# Designing a minibinder for FAD synthase

A proline, wedged between an aspartate and a phenylalanine, marks a site on FAD synthase from Methanosphaera stadtmanae, the target of a 94-residue minibinder. All structures and outcomes here are predicted by computer, and none is measured.

Target sequence: MASGTFDIIHPGHGFYLSESKKLGGDNAILMVVVATDKTVKNHKRVPIVGEKQRCEMVSMLKGVDEAYVGDEKDPFKIVKEKKPDIITIGPDQNFNPDSLHKSLLKKGLDIKVVKINDYKKFELDSSCKIIRKIKQTDFDMDYLENCQ

Starting binder: GYEDYILYVYGADDEEPKEMNKSEFEKYLQEEYDLSEEAAKKIADAVLNNEELEDDIDGKKLVVSKGGGYWDGMKFVEIGDKFVDINVQYSRNQ

A model of the two together, with the target as the first chain:
């Protein structure tokens, strides 16, 4: 099971999910849980793309077998329901995987927690970089006003 | 900032979280985990200020670790050999 915000999809997301699937071996089922709009807003920023659309987009990414929106109150709910063998933590998710592993064990869930430390660098390899470039770009407002 | 919040507190054997404010959480820690007022306040402050903690008070090891990414808002708390998880949720945007 991989996880994250997945607001504006970029190649770093694709690499993280590919590495996560490899950990499960040849017959891996890759489940992905996306953070709710409320969780992202409360702890980071207002997401550009709503949680349902973020989840739909993730479900279409190569190698993703299933995608879900997490629970607002209990981030463990989907883990208890799906009981993955492995949970992966992204390279930009700055927390100790051992803390989550201990919490899961105390809940009777023997699930491996693995941080993906490898990454591929791209010019626009974060949602923040993409948003910054959009804000720095001088768009023709007549073009933007005609979006259908 | 953090004036409007709810703590979802998961005791070791709890199926469902308990909703608390800071004051209720401090009392919960003192009563259920046999913590001094000082130790309970340090944990509650670390949880609400989004800070990590490693300390030893009254012979008990206190650890507060925070989550990230999808696990943002989670706090993983060790009190001696006991464990309690907290999910910090804000009730309104400021």
């Amino acid at each position: 099971m991989a996880s994250g915000t997945f607001d504006i999809i970029h190649p770093g997301h694709g690499f993280y999910l590919s590495e996560s699937k490899k950990l499960g071996g040849d017959n891996a089922i890759l489940m992905v849980v996306v953070a709710t709009d409320k969780t992202v807003k409360n702890h980071k920023r207002v997401p550009i793309v709503g949680e349902k659309q973020r989840c739909e987009m993730v479900s279409m990414l190569k190698g993703v077998d299933e995608a879900y929106v997490g629970d607002e109150k209990d981030p463990f709910k989907i883990v208890k329901e799906k009981k993955p063998d492995i949970i992966t933590i992204g390279p930009d998710q700055n927390f100790n995987p051992d803390s989550l592993h201990k919490s899961l064990l105390k809940k009777g869930l023997d699930i491996k927690v693995v941080k993906i430390n490898d990454y591929k660098k791209f010019e626009l390899d974060s949602s923040c970089k993409i948003i910054r470039k959009i804000k720095q770009t001088d768009f023709d407002m007549d073009y933007l006003e005609n979006c259908q | 900032g953090y004036e409007d919040y709810i703590l979802y507190v998961y005791g070791a054997d709890d199926e469902e979280p308990k909703e608390m404010n800071k004051s209720e959480f401090e009392k919960y820690l003192q009563e259920e985990y046999d913590l001094s007022e000082e130790a309970a306040k340090k944990i509650a402050d670390a949880v609400l200020n989004n800070e990590e903690l490693e300390d030893d008070i009254d012979g008990k090891k206190l650890v507060v670790s925070k989550g990230g990414g999808y696990w943002d808002g989670m706090k993983f708390v060790e009190i001696g050999d006991k464990f309690v998880d907290i999910n910090v949720q804000y009730s309104r945007n400021q």

Each design is compared with the reference, the best binder so far. Residues belong to the binder unless labelled as the target's.

## G67Q and Y70V

Problem: In one loop, Gly67 grazes target Phe95, while Tyr70 lies against target Ser3, Val33, Val34, Ala35, Gly70 and Pro75 and hydrogen-bonds to that proline's backbone. How do glutamine and valine fare?

Solution: They are predicted to diminish binding sharply, leaving no reliable model of the complex. Valine probably cannot fill the tyrosine's space, though glutamine may also contribute.

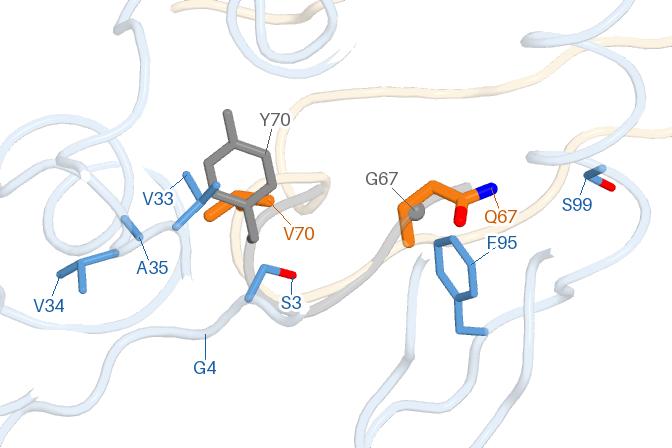
Y70V and G67Q with target Val33 and Phe95; old side chains are gray, new ones orange and target residues blue. In every panel, a dashed line is a polar contact in that particular model; a bond that most other predictions lack is treated as absent in the text.

## Y10I, Y70H, M74R and F83M

Problem: Strand residue Tyr10 hydrogen-bonds to target Lys73 and Asp74. On other strands, Met74 touches target Pro75 and Phe76, and Phe83 target Lys106. What if all three change along with Tyr70?

Solution: The design ranks far lower. Ile10 trades its hydrogen bonds for contact with target Phe76, which Arg74 loses, and Met83 adds target Ser103. His70 keeps its hydrogen bond but covers less surface. Poorer nonpolar packing is a plausible cause.

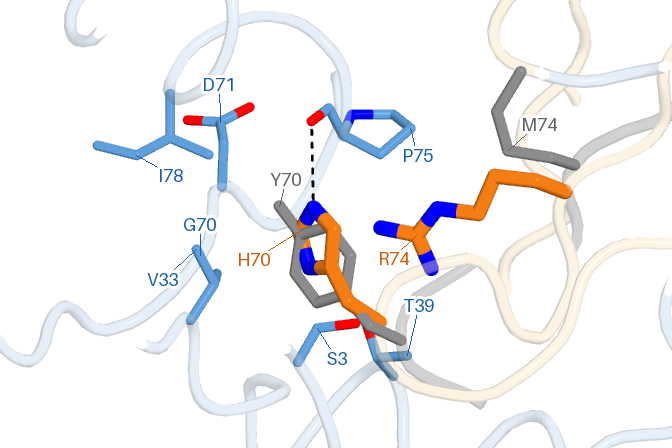
Y70H and M74R with target Ser3, Val33 and Pro75.

## G11S

Problem: Loop residue Gly11 has no lasting target contact. Does serine matter here?

Solution: The ranking is essentially unchanged, so the reference stays. Serine makes no steady contact either.

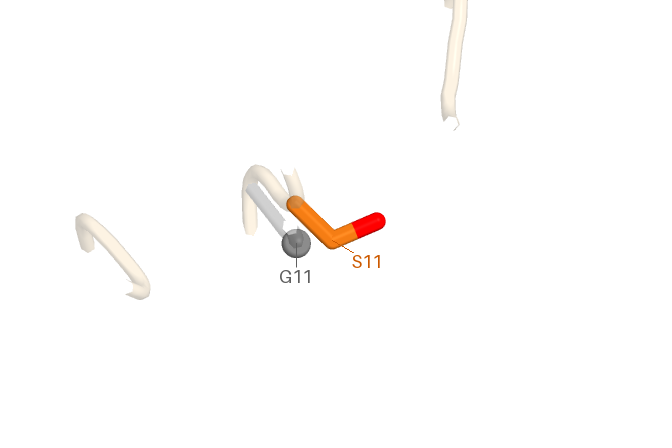
G11S, with no target residue close enough to draw.

## E15D, G67A, Y70L and N93L

Problem: Among the loops, Glu15 skims target Lys80, Gly67 skims target Phe95, Tyr70 reaches target Pro75, and Asn93 has no steady partner. What do these substitutions do?

Solution: Together they are computed to be unfavorable. Leu70 retains only target Ser3 and Val33. Ala67 meets target Phe95, but Trp71 loses it and target Val79, suggesting a shifted loop. Asp15 and Leu93 make no lasting contacts.

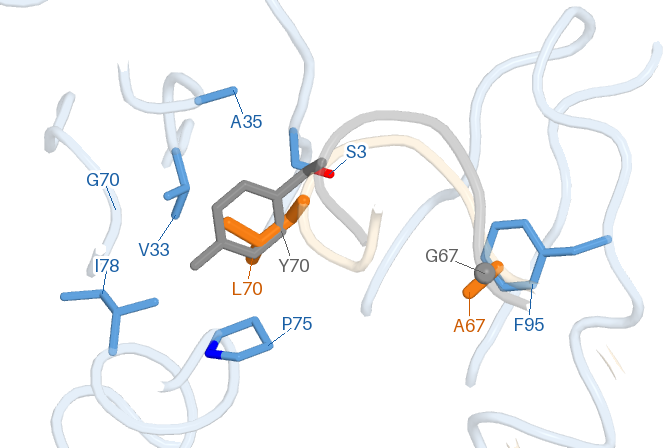
Y70L and G67A with target Ser3, Val33 and Phe95.

## G67Q, G68W, G69L and E78G

Problem: The loop's three glycines pass lightly by target Lys44, Gln93 and Phe95, and strand residue Glu78 forms a salt bridge with target Lys102. What follows from replacing all four?

Solution: The complex is predicted to be strongly destabilized, with no dependable placement of the binder. Bulk may crowd the turn, and Gly78 cannot form a salt bridge.

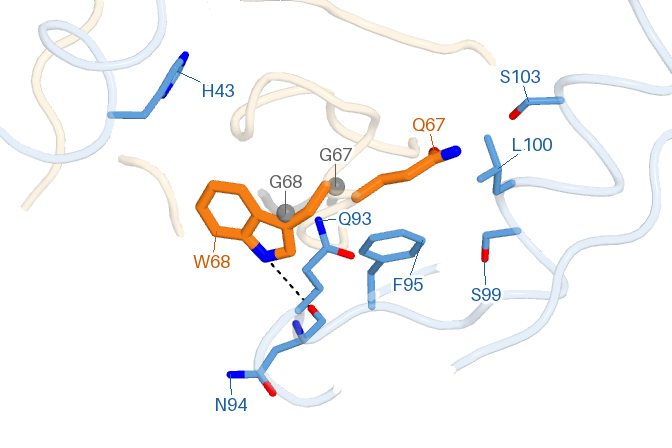
G68W and G67Q with target Gln93 and Phe95.

## K66R and Q89N

Problem: On the strands, Lys66 brushes target Phe95 and Gln89 hydrogen-bonds to the backbone of target Glu72. Do similar side chains change anything?

Solution: The design ranks about level and is not kept. Arg66 remains peripheral, while Asn89 bonds to target Asn42 instead, apparently an even trade.

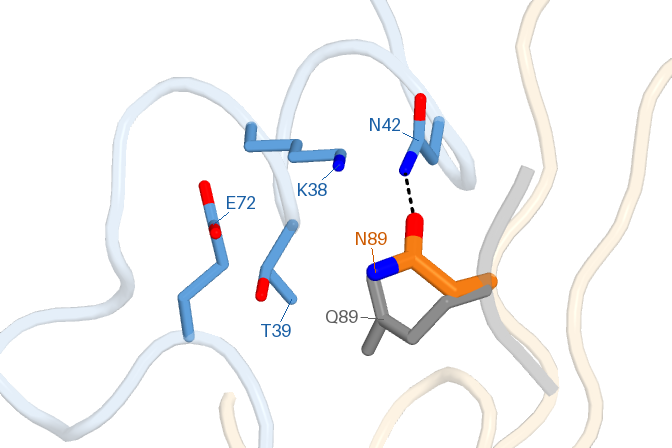
Q89N with target Asn42 and Glu72.

## G67Y, G68I, V88S and N93W

Problem: Gly67 and Gly68 lie near target Phe95, strand residue Val88 makes a backbone hydrogen bond to target His43, and Asn93 is unengaged. How does this set fare?

Solution: It ranks far lower and yields no trustworthy binding arrangement. Crowding of the glycine turn is again possible, but no substitution is isolated.

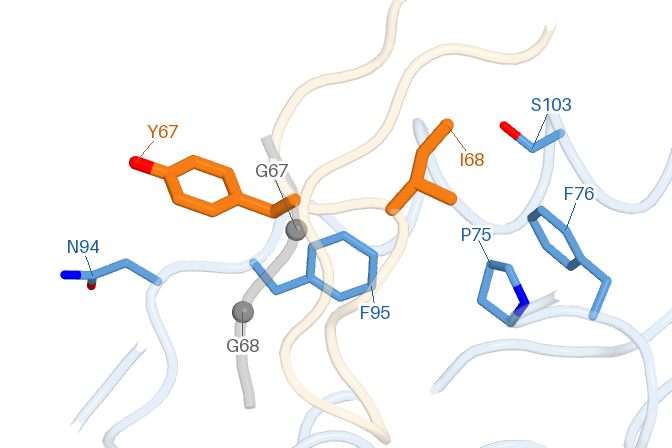
G67Y and G68I with target Phe76 and Phe95.

## G73N

Problem: Loop residue Gly73 only just reaches target His43. What does an amide side chain do?

Solution: G73N is predicted to boost binding and becomes the reference. Asn73 rests on target Asn42 and hydrogen-bonds to target His43, probably suiting this polar helix. Tyr10 also shifts toward target Lys106 and Lys107.

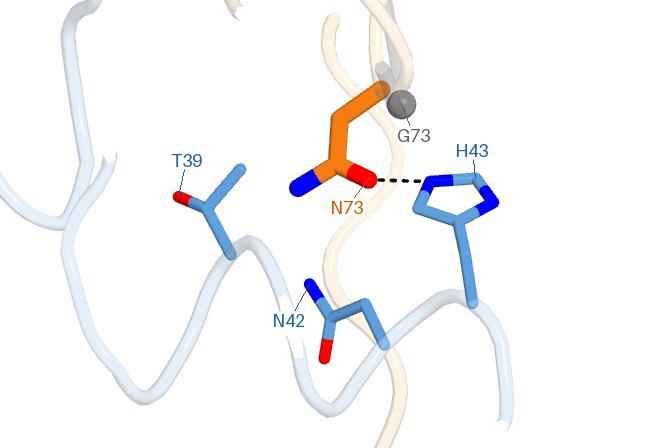
G73N with target Thr39, Asn42 and His43.

## N73L

Problem: Asn73 contacts target Asn42 and His43. What about similarly sized leucine?

Solution: The substitution is computed to be unfavorable. Leu73 touches target Thr39 and Asn42, but both its position and Asp72 lose hydrogen bonds to target His43. Polarity seems to matter more than filling space.

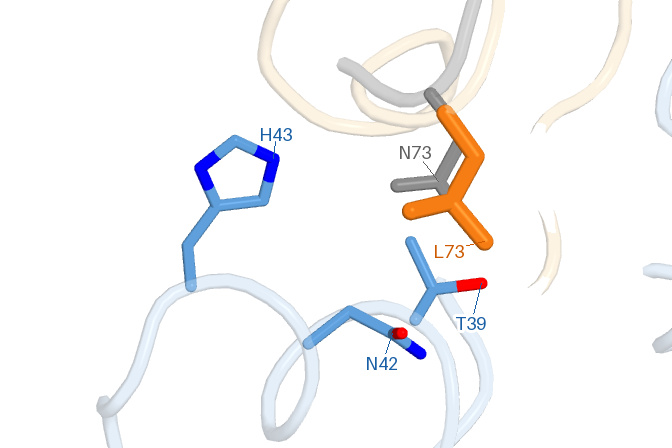
N73L with target Thr39, Asn42 and His43.

## Y10M, D72A, S91A and R92K

Problem: Tyr10 now contacts target Asp74, Phe76, Lys106 and Lys107. In the loops, Asp72 leans on target His43 with a backbone hydrogen bond, while Ser91 and Arg92 lack steady partners. What happens when all four change?

Solution: The set is predicted to stabilize the complex and is carried forward. Met10 lies against target Asp74, Ala72 against target His43, and Ala91 and Lys92 stay free. Asn73 gains a hydrogen bond to the backbone of target Thr39. Other bonds disappear, so the contacts do not clearly explain the gain.

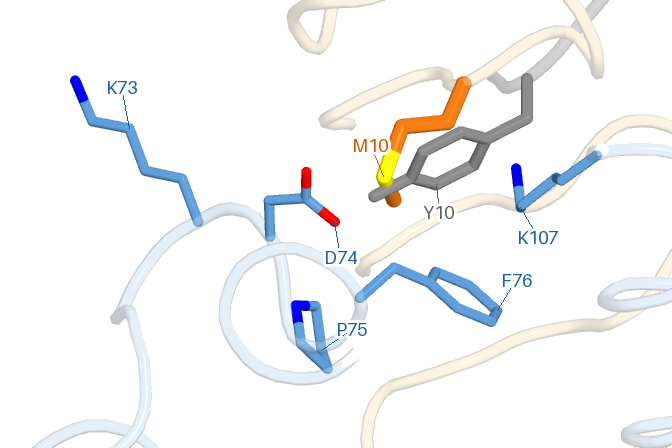
Y10M with target Asp74, Phe76 and Lys107.

## F76Y

Problem: The binder's strand residue Phe76 sits against target Phe76, Phe95, Ser99 and Leu100. What does an added hydroxyl do?

Solution: F76Y ranks lower. Tyr76 exchanges target Phe95 for target Ser103 without gaining a hydrogen bond. The hydroxyl probably suits this largely nonpolar patch poorly.

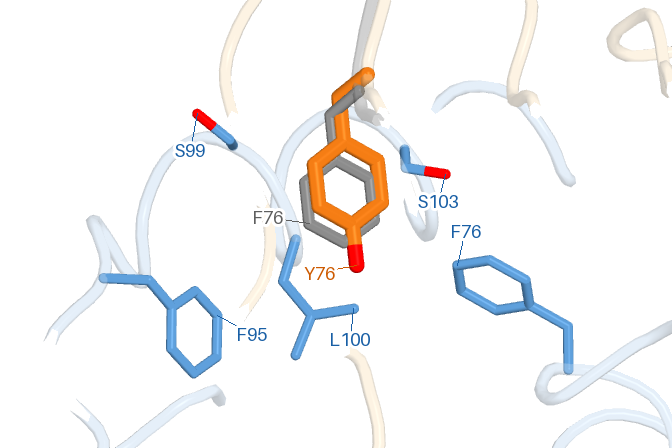
F76Y with target Phe76, Phe95, Leu100 and Ser103.

## Y8F and Y90W

Problem: On the strands, Tyr8 touches target Lys73, and Tyr90's backbone hydrogen-bonds to target Asn42. Does ring type matter?

Solution: The pair is computed to be about neutral and is not kept. Both contacts persist, presumably because neither needs a tyrosine hydroxyl.

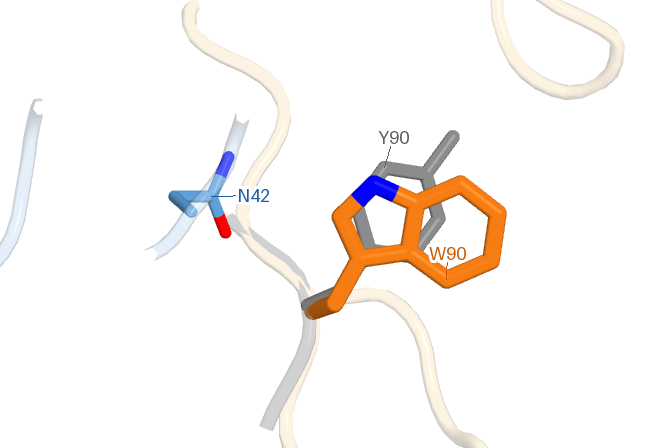
Y90W with target Asn42.

## G67L

Problem: Gly67 makes glancing contact with target Phe95. How does leucine alone fare?

Solution: It is predicted to diminish binding, although Leu67 reaches target Phe95 and Leu100. The contacts do not explain this; the turn may need glycine's flexibility.

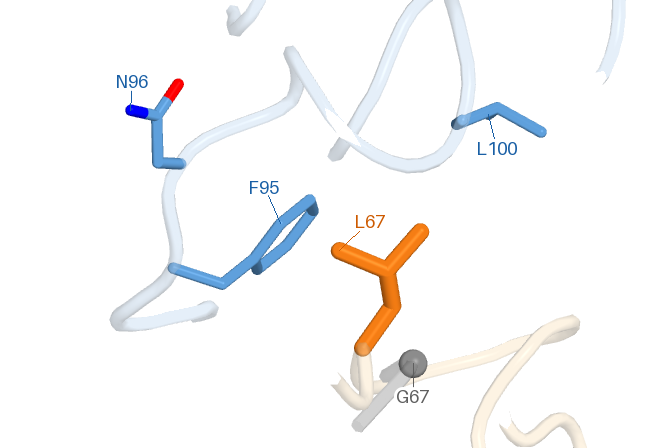
G67L with target Phe95 and Leu100.

## E15N and M74Y

Problem: Glu15 skirts target Asp74 and Lys80, and Met74 rests on target Pro75 and Phe76. What do asparagine and tyrosine bring?

Solution: They are computed to be strongly unfavorable. Asn15 is unengaged, and Tyr74 keeps its packing and hydrogen-bonds to target Ser103. However, Met10 and Pro17 lose target Asp74, and Trp71 loses target Val79. The ring may displace its neighbors.

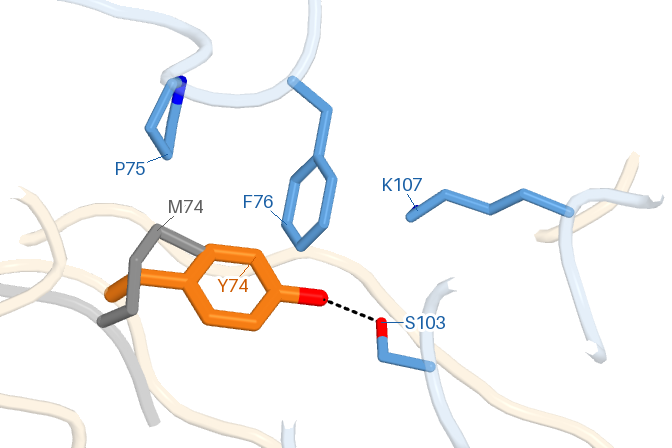
M74Y with target Pro75, Phe76 and Ser103.

## K75H and F83V

Problem: Strand residue Lys75 has no steady partner, while Phe83 touches target Lys102 and Lys106. What is the effect of histidine and valine?

Solution: The design ranks higher and becomes the reference. His75 stays free, and Val83 keeps target Lys106. Glu78 now packs against target Lys102, perhaps using the vacated room, and Asn73 against target His43. Either substitution could be responsible.

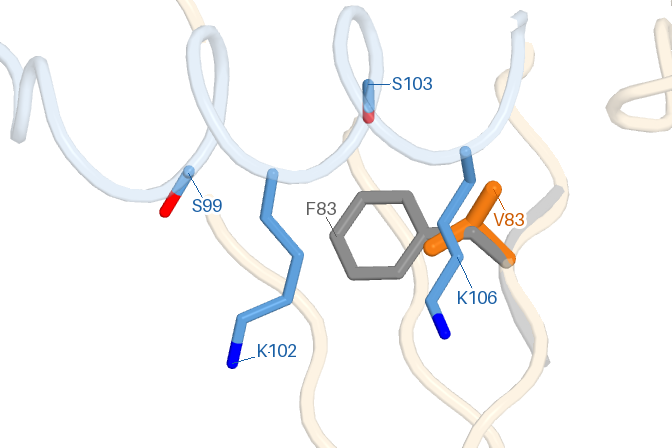
F83V with target Lys102 and Lys106.

## E15W, A72G, D85L and Q94A

Problem: Glu15 lies near target Lys80, Ala72 touches target His43, and terminal Gln94's backbone bonds to target Lys41. Strand residue Asp85 hydrogen-bonds to target Ser103 and forms a salt bridge with target Lys107. How does replacing them turn out?

Solution: A large drop in binding is predicted. Trp15 gains target Phe76, Lys80, Lys107 and Leu109, but Gly72 and Ala94 largely disengage. Leu85 packs without aspartate's polar bonds, a likely cost beside lysine.

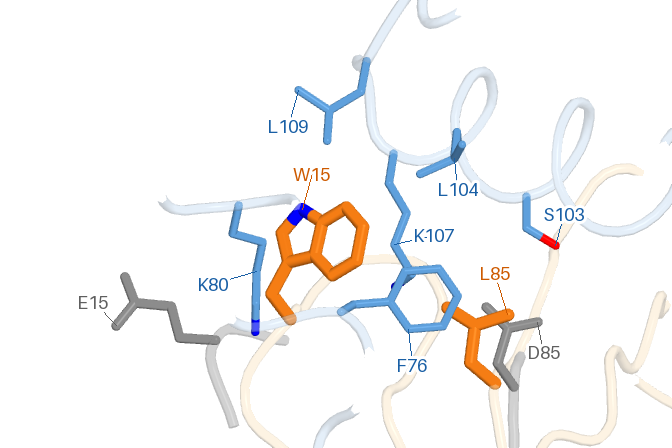
E15W and D85L with target Phe76, Lys80, Ser103 and Lys107.

## Y8V, P17A, G68N and Y70F

Problem: Tyr8 touches target Lys73, loop residue Pro17 target Asp74, and Gly68 faintly target Phe95. Tyr70 hydrogen-bonds to target Pro75. What do these substitutions yield?

Solution: They are predicted to destabilize the complex greatly. Val8 and Ala17 lose contact, while Asn68 meets target Gln93. Phe70 lacks the hydrogen bond and loses target Ala35 and Gly70, suggesting that the hydroxyl helps seat the ring.

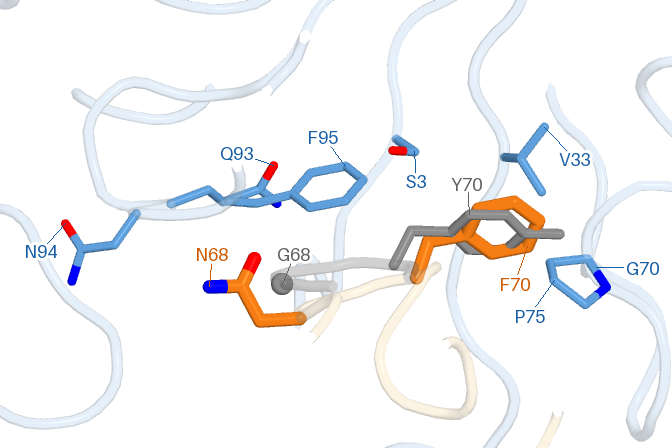
Y70F and G68N with target Val33, Pro75 and Gln93.

## The resulting binder

The best design, from the K75H and F83V step, also carries Y10M, D72A, G73N, S91A and R92K. It ranks far higher than the start, with a confidently predicted interface.

Final binder: GYEDYILYVMGADDEEPKEMNKSEFEKYLQEEYDLSEEAAKKIADAVLNNEELEDDIDGKKLVVSKGGGYWANMHFVEIGDKVVDINVQYAKNQ

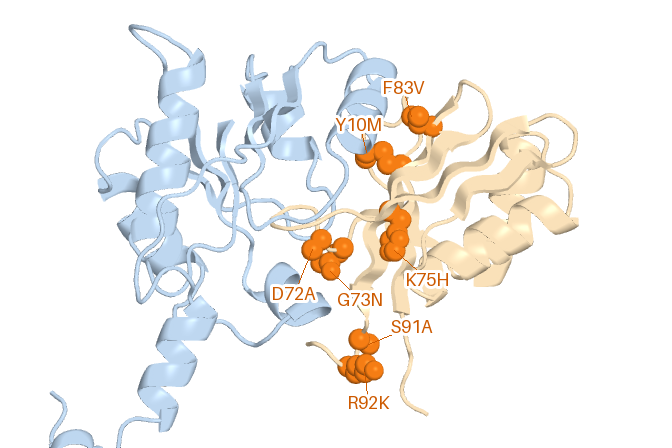
The final complex, with the target pale blue, the binder pale orange and changed side chains as orange spheres.

## What this target wants

The predictions favor a core around target Pro75 and Phe76: Tyr70 for packing and a hydrogen bond, with Trp71, flexible Met74 and the binder's Phe76 covering nonpolar surface. Every design replacing Tyr70 or Met74 ranks lower, though always with other substitutions present.

Around this core, they favor polar Asn73 against target Thr39, Asn42 and His43, and acidic Glu78 and Asp85 facing target Lys102 and Lys107. Met10, Ala72 and Val83 are favored only as members of their sets.

The predictions argue against leucine at 67 or 73 and tyrosine at 76, and, less directly, against any side chain in the glycine turn at 67 to 69, even where it adds contacts.